Antibody variants against a bacterial YwqK family antitoxin

A tryptophan on a beta strand, with another close beside it, marks the binding site on this bacterial toxin-antitoxin system protein, a YwqK family antitoxin. Around these rings lie arginines, lysines and several acidic residues. The binder is an antibody Fv. All structures and binding effects described here come from computation, and none has been measured.

Target sequence: MGAEEFGGDGVHVERHRDGSVRARGPVLDGKPEGYWEWFRLDGTKLRSGHFTDGEPVGEWATYDRQGRLYKTTQR

Starting Fv: VH: QITLKESGPTLVKPTQTLTLTCTVSGFSLTDDGVNWIRQPPGKALEWLGVILRTGVLFYNAAFMSRLTITKDNSKNQVVLTMNNMDPVDTATYYCARGDTEIDIFGFDYWGQGTLVTVSS VL: DIQMTQSPSSLSASVGDRVTITCKASQDIDKLLAWYQQKPGKAPKLLIYDATNRFTGVPDRFSGSGYGTDFTFTISSLQPEDIATYFCQQGDQSPPTFGQGTKLEIK

Here is the predicted structure of the unmutated complex.
Amino acid sequence: MGAEEFGGDGVHVERHRDGSVRARGPVLDGKPEGYWEWFRLDGTKLRSGHFTDGEPVGEWATYDRQGRLYKTTQR
Amino acid sequence: QITLKESGPTLVKPTQTLTLTCTVSGFSLTDDGVNWIRQPPGKALEWLGVILRTGVLFYNAAFMSRLTITKDNSKNQVVLTMNNMDPVDTATYYCARGDTEIDIFGFDYWGQGTLVTVSS
Amino acid sequence: DIQMTQSPSSLSASVGDRVTITCKASQDIDKLLAWYQQKPGKAPKLLIYDATNRFTGVPDRFSGSGYGTDFTFTISSLQPEDIATYFCQQGDQSPPTFGQGTKLEIK
């Protein structure tokens, strides 16, 4: 993944300081768009949800460290 | 040593556009994102937005229609532009490095801040 | 947005006292909470992240605890240089939001 961490205008990958994935998702016009996922330092999924035009929308899910749905938030 | 420093005008008239520059040292803008945060006098801090190392932008929805954040990695500069300033926008404006991908960690290094007054 | 409510808004204490400040989030933020110290005329400094972890160089007298909605920041033995305003900040959801602050003074 030479100079880019995402496939063209598609997917951004943000990393923790240790190099593990912190977040990933689509980017449109420099802003988050579509489905995004966040991960803790231990690699477990923290949160997921959708963006439209840079704003969080719809149902957002937060997961516990055992991978179970912990809570939902309506945006 | 990691440092950030805000520069730009300290007095702006209502309806004008504010432009502030954050100059960073001790880290690369290709490694870490830079946030803009303001503090109105006597009030809580308000997060405005972040430009991530890749150029991806997250804005606070309350300000999104008036904000633009850009950067020049080679100049170590991050620029905040805020349109249509109003007296309620009077605040100290900070840039801050955060190892936060939206909301997991704190903002670890901050600039000194610059007071921007919006008045006739 | 998640509202962060601190209490007390101000307090006075003597050198050597144990000081406790609380922060309540309007909804569950797991442990994704930070505490900052801001001295008069200066930028905030990060003290605690993820509710309990001290940032590099932060003295042991500063600690944090809590999970969910109720969080506590403690100075175990107040020192003269601890005169400051202290803020909590949630990092769970965008936008990250801050408490109004607690102004700490020495008697």

The prefixes H: and L: mark the antibody's heavy and light chains, and residues without a prefix belong to the target. Numbering is sequential along each chain. Each variant is made from, and compared with, the best design so far, called the baseline.

1. Problem: What happens when H:F58I and H:F105Q are made together? H:Phe58, in CDR-H2, rests against Pro32, Trp36 and Phe51, while H:Phe105, in CDR-H3, lies against Leu41. Solution: The variant is predicted to bind worse, and the starting design remains the baseline. No reliable model of the complex emerges, so the new contacts are unknown. Losing aromatic rings probably weakens hydrophobic packing, but the cost cannot be assigned to either substitution alone.

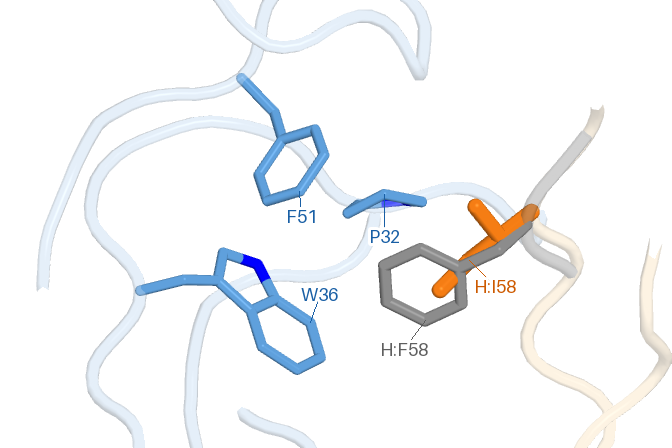
H:F58I near Pro32, Trp36 and Phe51, with the variant overlaid on the earlier pose, the old side chain in gray, the new one in orange and target residues in blue. Here and below, any dashes link polar atoms that lie close in one sampled model; the text goes by what most predictions agree on, which may be fewer bonds.

2. Problem: H:Thr100, in CDR-H3, only grazes Arg22. How does the larger, aromatic side chain of H:T100Y fare? Solution: The predicted effect is positive, and H:T100Y joins the baseline. The tyrosine's backbone forms a hydrogen bond with Arg22. Elsewhere, H:Leu57 gains packing against Gly30, and L:Leu32 loses its contact with Leu46. Since the new bond uses the main chain, the ring may help by settling the loop in a suitable position.

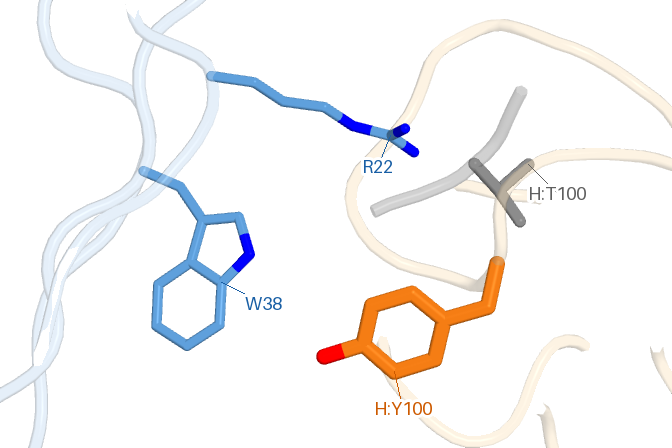
H:T100Y with target Arg22 and Trp38.

3. Problem: H:Tyr59, in CDR-H2, lies against Lys31. What does H:Y59H do? Solution: This variant is predicted to bind far worse, so tyrosine stays. The antibody cannot be placed on the target with confidence. A tyrosine ring offers a broad surface for the hydrocarbon part of a lysine, and the smaller, more polar histidine may replace it poorly, though there are no modelled contacts to confirm this.

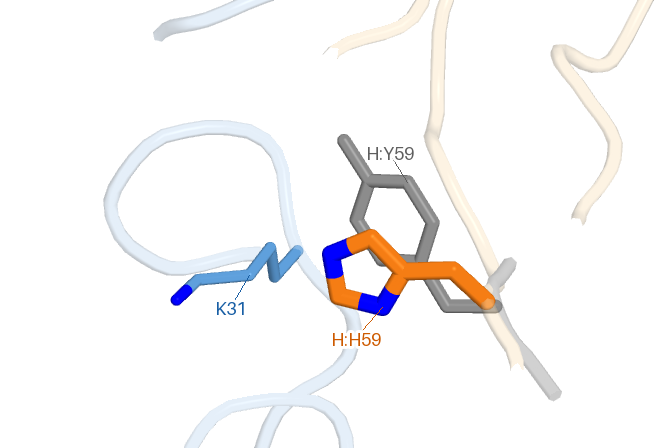
H:Y59H with target Lys31.

4. Problem: In the baseline, H:Phe58 sits among Pro32, Trp36, Trp38 and Phe51, and L:Ser94, in CDR-L3, brushes Arg75. What follows from pairing H:F58Y with L:S94Y? Solution: The predicted effect is strongly negative, and neither substitution is kept. The bound arrangement is too uncertain to read. An added hydroxyl may be hard to accommodate in the nonpolar patch, or the bulky light-chain tyrosine may crowd its surroundings. This variant does not separate those possibilities.

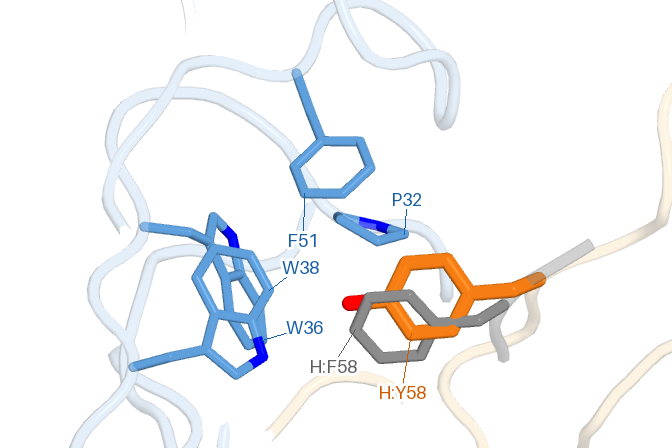
H:F58Y with target Pro32, Trp36, Trp38 and Phe51.

5. Problem: H:Gly33, in CDR-H1, has no lasting contact with the target. What comes of giving it an acidic side chain through H:G33D? Solution: The variant is predicted to bind far better and becomes the baseline. H:Asp33 forms a salt bridge with Arg22, while the packing of H:Leu57 against Gly30 is lost. The gain probably comes from placing a negative charge beside a target arginine, where glycine has no side chain to offer.

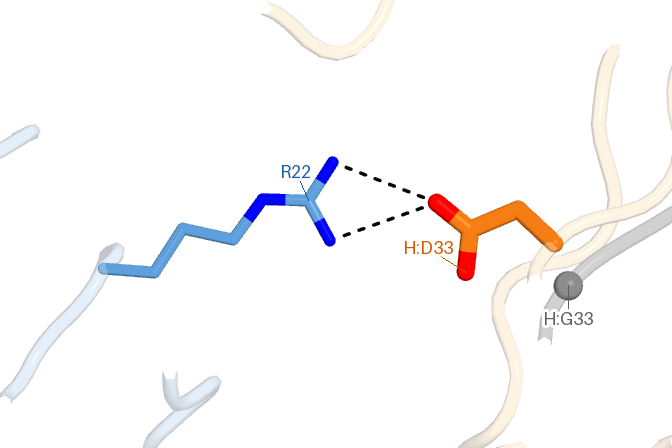
H:G33D with target Arg22.

6. Problem: L:Asp92, in CDR-L3, forms salt bridges with Arg47 and Lys71, and its backbone hydrogen-bonds to Arg47. How does L:D92Y compare? Solution: There is a large negative predicted effect, and the baseline stands. Tyrosine keeps the backbone bond and lies against Leu46 and Thr62, while L:Gln27 gains a hydrogen bond to Lys71. The salt bridges at this position disappear, however, and added packing seems a poor exchange for charge pairing in this basic region.

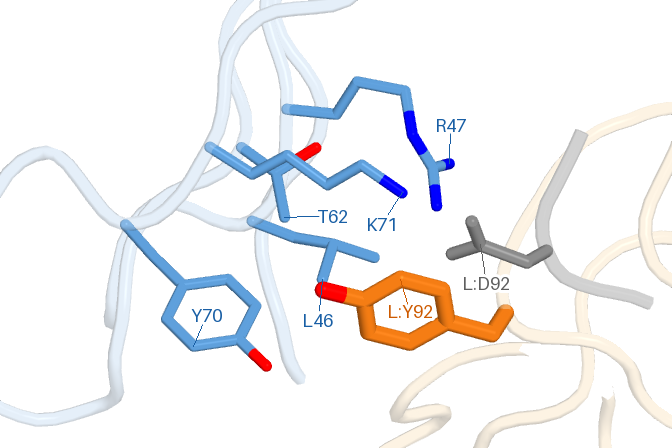
L:D92Y with target Leu46, Arg47, Thr62, Tyr70 and Lys71.

7. Problem: H:Thr54, in CDR-H2, touches Met1, His12 and Glu14 and hydrogen-bonds to that glutamate. What is the effect of H:T54D? Solution: It is predicted to bind far worse, so threonine is retained. The aspartate contacts Gly2 and Ala3 instead. H:Leu52 loses its packing against Glu14, and H:Asp33 now lies near that like-charged residue, although H:Arg53 gains a salt bridge to it. A likely reason is that Glu14 welcomes a neutral hydrogen-bond donor but repels another carboxylate.

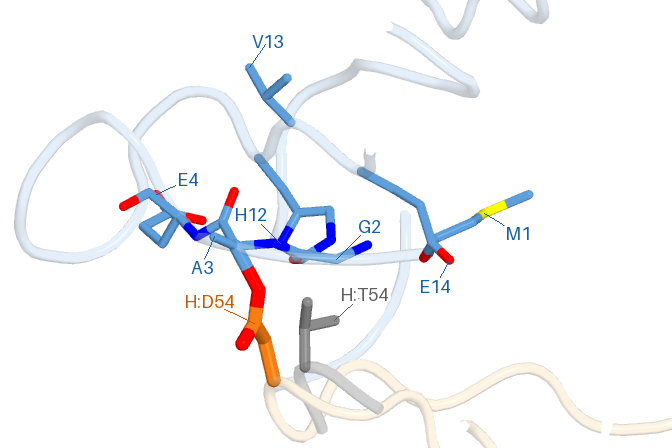
H:T54D with target Met1, Gly2, Ala3, Glu4, His12, Val13 and Glu14.

8. Problem: L:Gln27, in CDR-L1, makes only glancing contact with Thr73. What does the nonpolar substitution L:Q27L bring? Solution: The predicted effect is about neutral, and the baseline keeps glutamine. Leucine finds no consistent partner on the target, while H:Thr54 picks up packing against Ala3. The light-chain position appears to lie at the rim of this interface, where neither side chain contributes much.

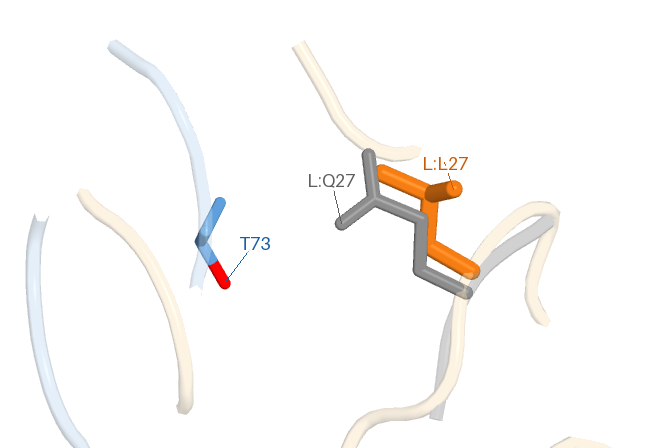
L:Q27L with target Thr73.

9. Problem: L:D92N swaps the aspartate that pairs with Arg47 and Lys71 for a neutral amide of nearly the same shape. How does it rank? Solution: The variant is predicted to bind far worse, and aspartate stays. Asparagine preserves the backbone bond to Arg47 but cannot form salt bridges. L:Gln27 gains a hydrogen bond to Lys71 and L:Asp30 pairs with Arg40 and Arg65, apparently without making up the loss. Together, the tyrosine and asparagine variants suggest that negative charge is what matters at this position.

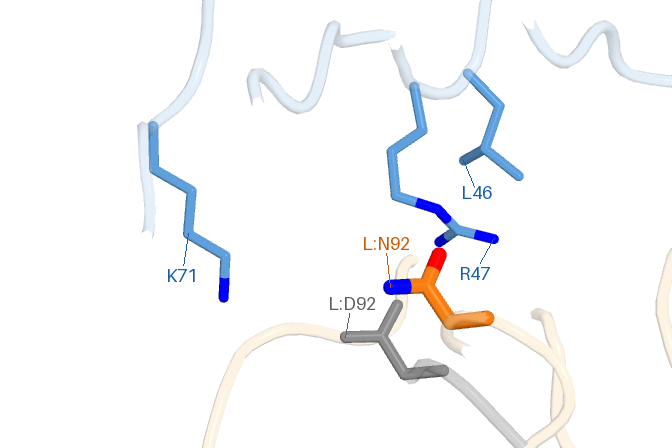
L:D92N with target Leu46, Arg47 and Lys71.

10. Problem: Neither H:Glu101 nor H:Ile102, in CDR-H3, holds a stable target contact in the baseline. What results from combining H:E101G and H:I102T? Solution: The predicted effect is positive, and both substitutions are carried forward. The backbone of H:Gly101 hydrogen-bonds to Arg47, and H:Thr102 lightly brushes His16, Arg22 and Leu46. The backbone bond from H:Tyr100 to Arg22, absent from the preceding baseline's model, returns, though H:Arg53 also comes near the like-charged Arg22. Glycine may let the loop bend so that its backbone reaches the arginines, but the threonine could contribute too.

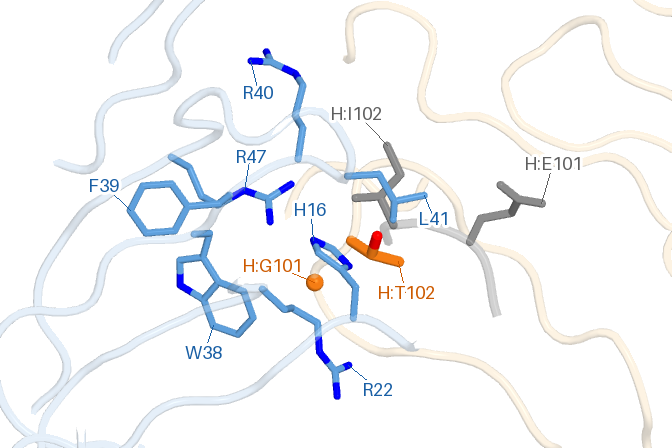
H:E101G and H:I102T with target His16, Arg22, Trp38, Phe39, Arg40, Leu41 and Arg47.

11. Problem: H:Asp32, in CDR-H1, makes a salt bridge with Arg17. What happens with H:D32Y? Solution: This variant is predicted to bind worse and is set aside. Tyrosine rests against Arg17, which now pairs with H:Asp99, and H:Gly101 loses its backbone bond to Arg47. Aromatic rings often pack well with arginine, but here the original charge pair seems more useful, and the change in CDR-H3 contacts may add to the cost.

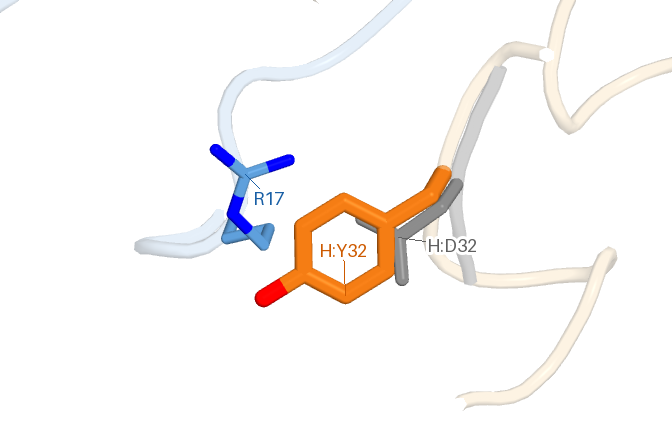
H:D32Y with target Arg17.

12. Problem: H:Leu57, in CDR-H2, shares a main-chain hydrogen bond with the backbone of Gly30. How does H:L57E fare? Solution: Its predicted effect is negative, leaving the baseline unchanged. Glutamate makes the same bond to Gly30, so the contacts do not explain the result.

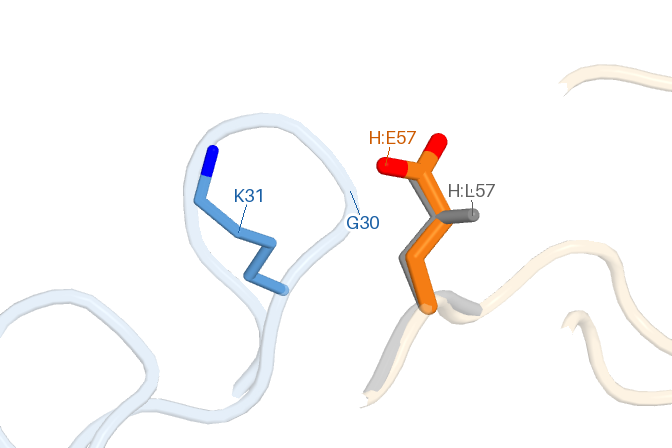
H:L57E with target Gly30 and Lys31.

13. Problem: H:Tyr100 now lies against Trp38 as well as bonding to Arg22 through its backbone. What does H:Y100S do? Solution: The serine variant is predicted to bind worse, so tyrosine remains. Serine has no persistent contact with the target, even though it has the same backbone atoms. This suggests that the ring both supplies packing and helps hold the main chain near Arg22.

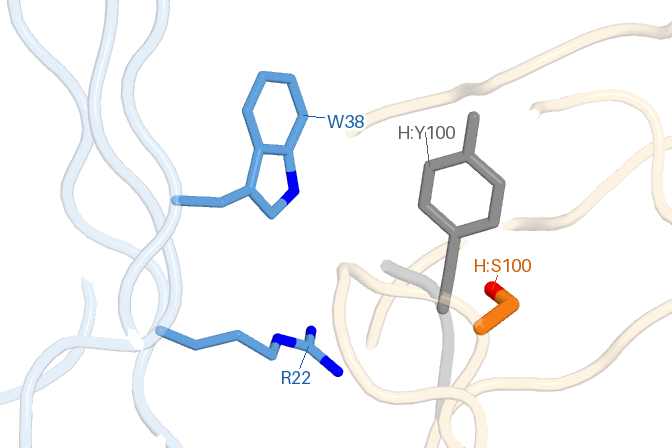
H:Y100S with target Arg22 and Trp38.

14. Problem: H:Tyr100 engages Arg22 and Trp38, and the backbone of H:Gly101 bonds to Arg47. What if H:Y100T and H:G101D are made together? Solution: The pair has a negative predicted effect and is not adopted. Threonine contacts His16 and Arg22, and its backbone hydrogen-bonds to His16 and to the main chain of Arg17. Aspartate lies against Arg17 and forms a salt bridge with it. L:Gln93 trades its hydrogen bond to Thr73 for packing against Arg75, and H:Arg53 is no longer near Arg22. The loop seems to shift toward Arg17, where its new contacts may be worth less than those it leaves.

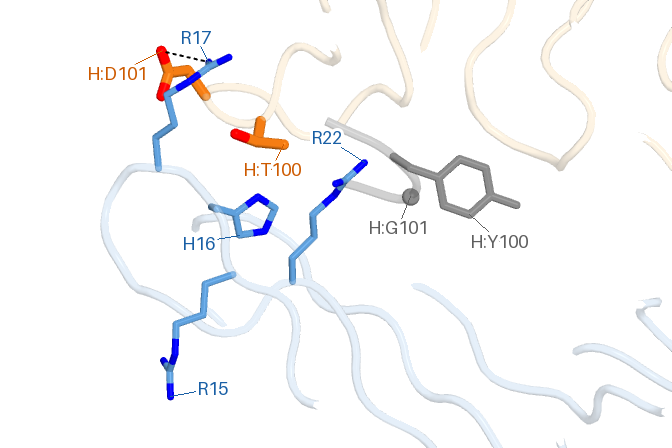
H:Y100T and H:G101D with target Arg15, His16, Arg17 and Arg22, the earlier binder overlaid on the new pose.

15. Problem: How does H:G101D behave alone, replacing the glycine that bonds to Arg47 while H:Tyr100 stays? Solution: It is predicted to bind worse, and glycine is kept. Aspartate again contacts Arg17 and forms a salt bridge, in place of the bond to Arg47. H:Tyr100 loses its hold on Arg22 and Trp38, while L:Asp30 pairs with Arg65 and H:Arg53 moves away from Arg22. This substitution is therefore unfavorable by itself, probably because it draws the loop out of position. A new salt bridge has to be weighed against what its neighbors give up.

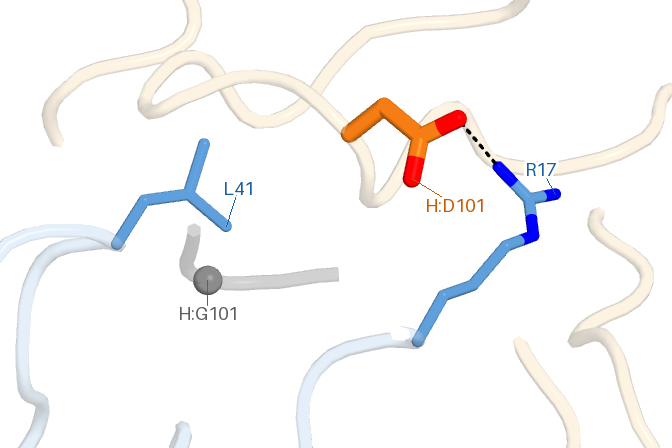
H:G101D with target Arg17 and Leu41, the earlier binder overlaid on the new pose.

16. Problem: H:Arg53, in CDR-H2, hydrogen-bonds to the backbone of Arg15 but sits near the positive charges of Arg17 and Arg22, and H:Gly101 bonds to Arg47. What is the outcome of H:R53D with H:G101A? Solution: The predicted effect is strongly negative, and the baseline holds. Modelling yields no dependable bound structure. Reversing the charge might relieve repulsion, but it also removes the donor for the Arg15 bond and may bring an acid near Glu14. Alanine may separately restrict the CDR-H3 backbone, so neither substitution can be singled out.

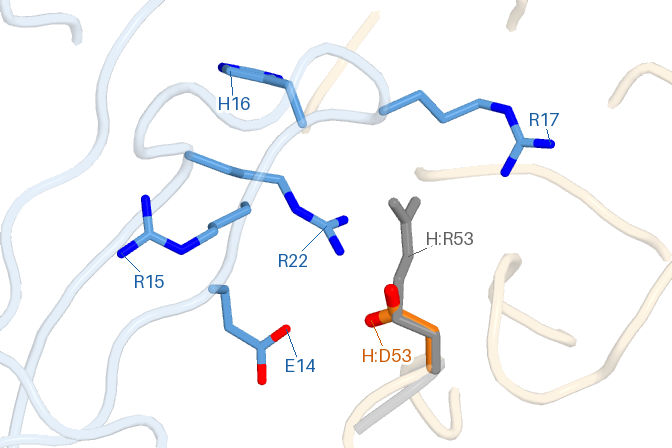
H:R53D with target Glu14, Arg15, His16, Arg17 and Arg22, the variant overlaid on the earlier pose.

The best design in the series is variant 10, which carries H:G33D, H:T100Y, H:E101G and H:I102T with an unchanged light chain. It is predicted to bind far better than the starting design, and its interface is modelled with confidence.

Final Fv: VH: QITLKESGPTLVKPTQTLTLTCTVSGFSLTDDDVNWIRQPPGKALEWLGVILRTGVLFYNAAFMSRLTITKDNSKNQVVLTMNNMDPVDTATYYCARGDYGTDIFGFDYWGQGTLVTVSS VL: DIQMTQSPSSLSASVGDRVTITCKASQDIDKLLAWYQQKPGKAPKLLIYDATNRFTGVPDRFSGSGYGTDFTFTISSLQPEDIATYFCQQGDQSPPTFGQGTKLEIK

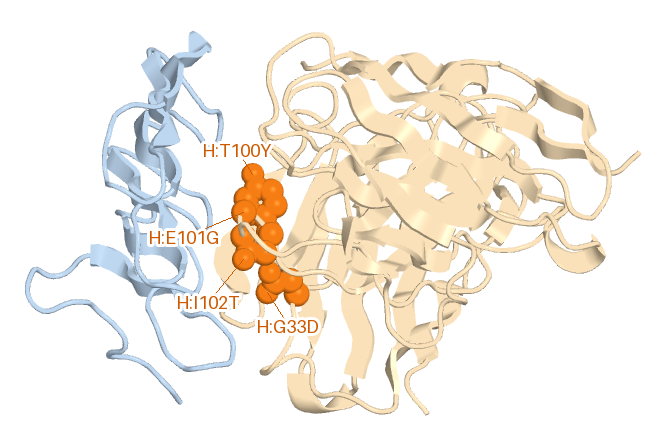
The whole final complex, with the target in pale blue, the binder in pale orange and the side chains that differ from the start as orange spheres.

Against this target, the predictions favor acidic side chains placed at particular basic residues: H:Asp33 at Arg22, H:Asp32 at Arg17, and L:Asp92 at Arg47 and Lys71. They also favor aromatic packing, with H:Tyr100 on Trp38 and H:Tyr59 on Lys31. H:Phe58 covers the patch of Pro32, Trp36, Trp38 and Phe51 and looks worth keeping, although its replacements appear only alongside other substitutions. A small, neutral hydrogen-bond donor, H:Thr54, suits Glu14. In CDR-H3, H:Gly101 presents its backbone to Arg47, while the separate value of H:Thr102 is unknown.

The predictions do not favor adding negative charge wherever it might go, despite the site's many arginines. Acids in place of H:Thr54, H:Leu57 or H:Gly101 are all expected to weaken binding. So is replacing H:Asp32 or L:Asp92 with the neutral residues tried, or exchanging H:Tyr59 or H:Tyr100 for the smaller ones. The favored binder pairs its charges with nearby partners while leaving its aromatic packing and backbone hydrogen bonds in place.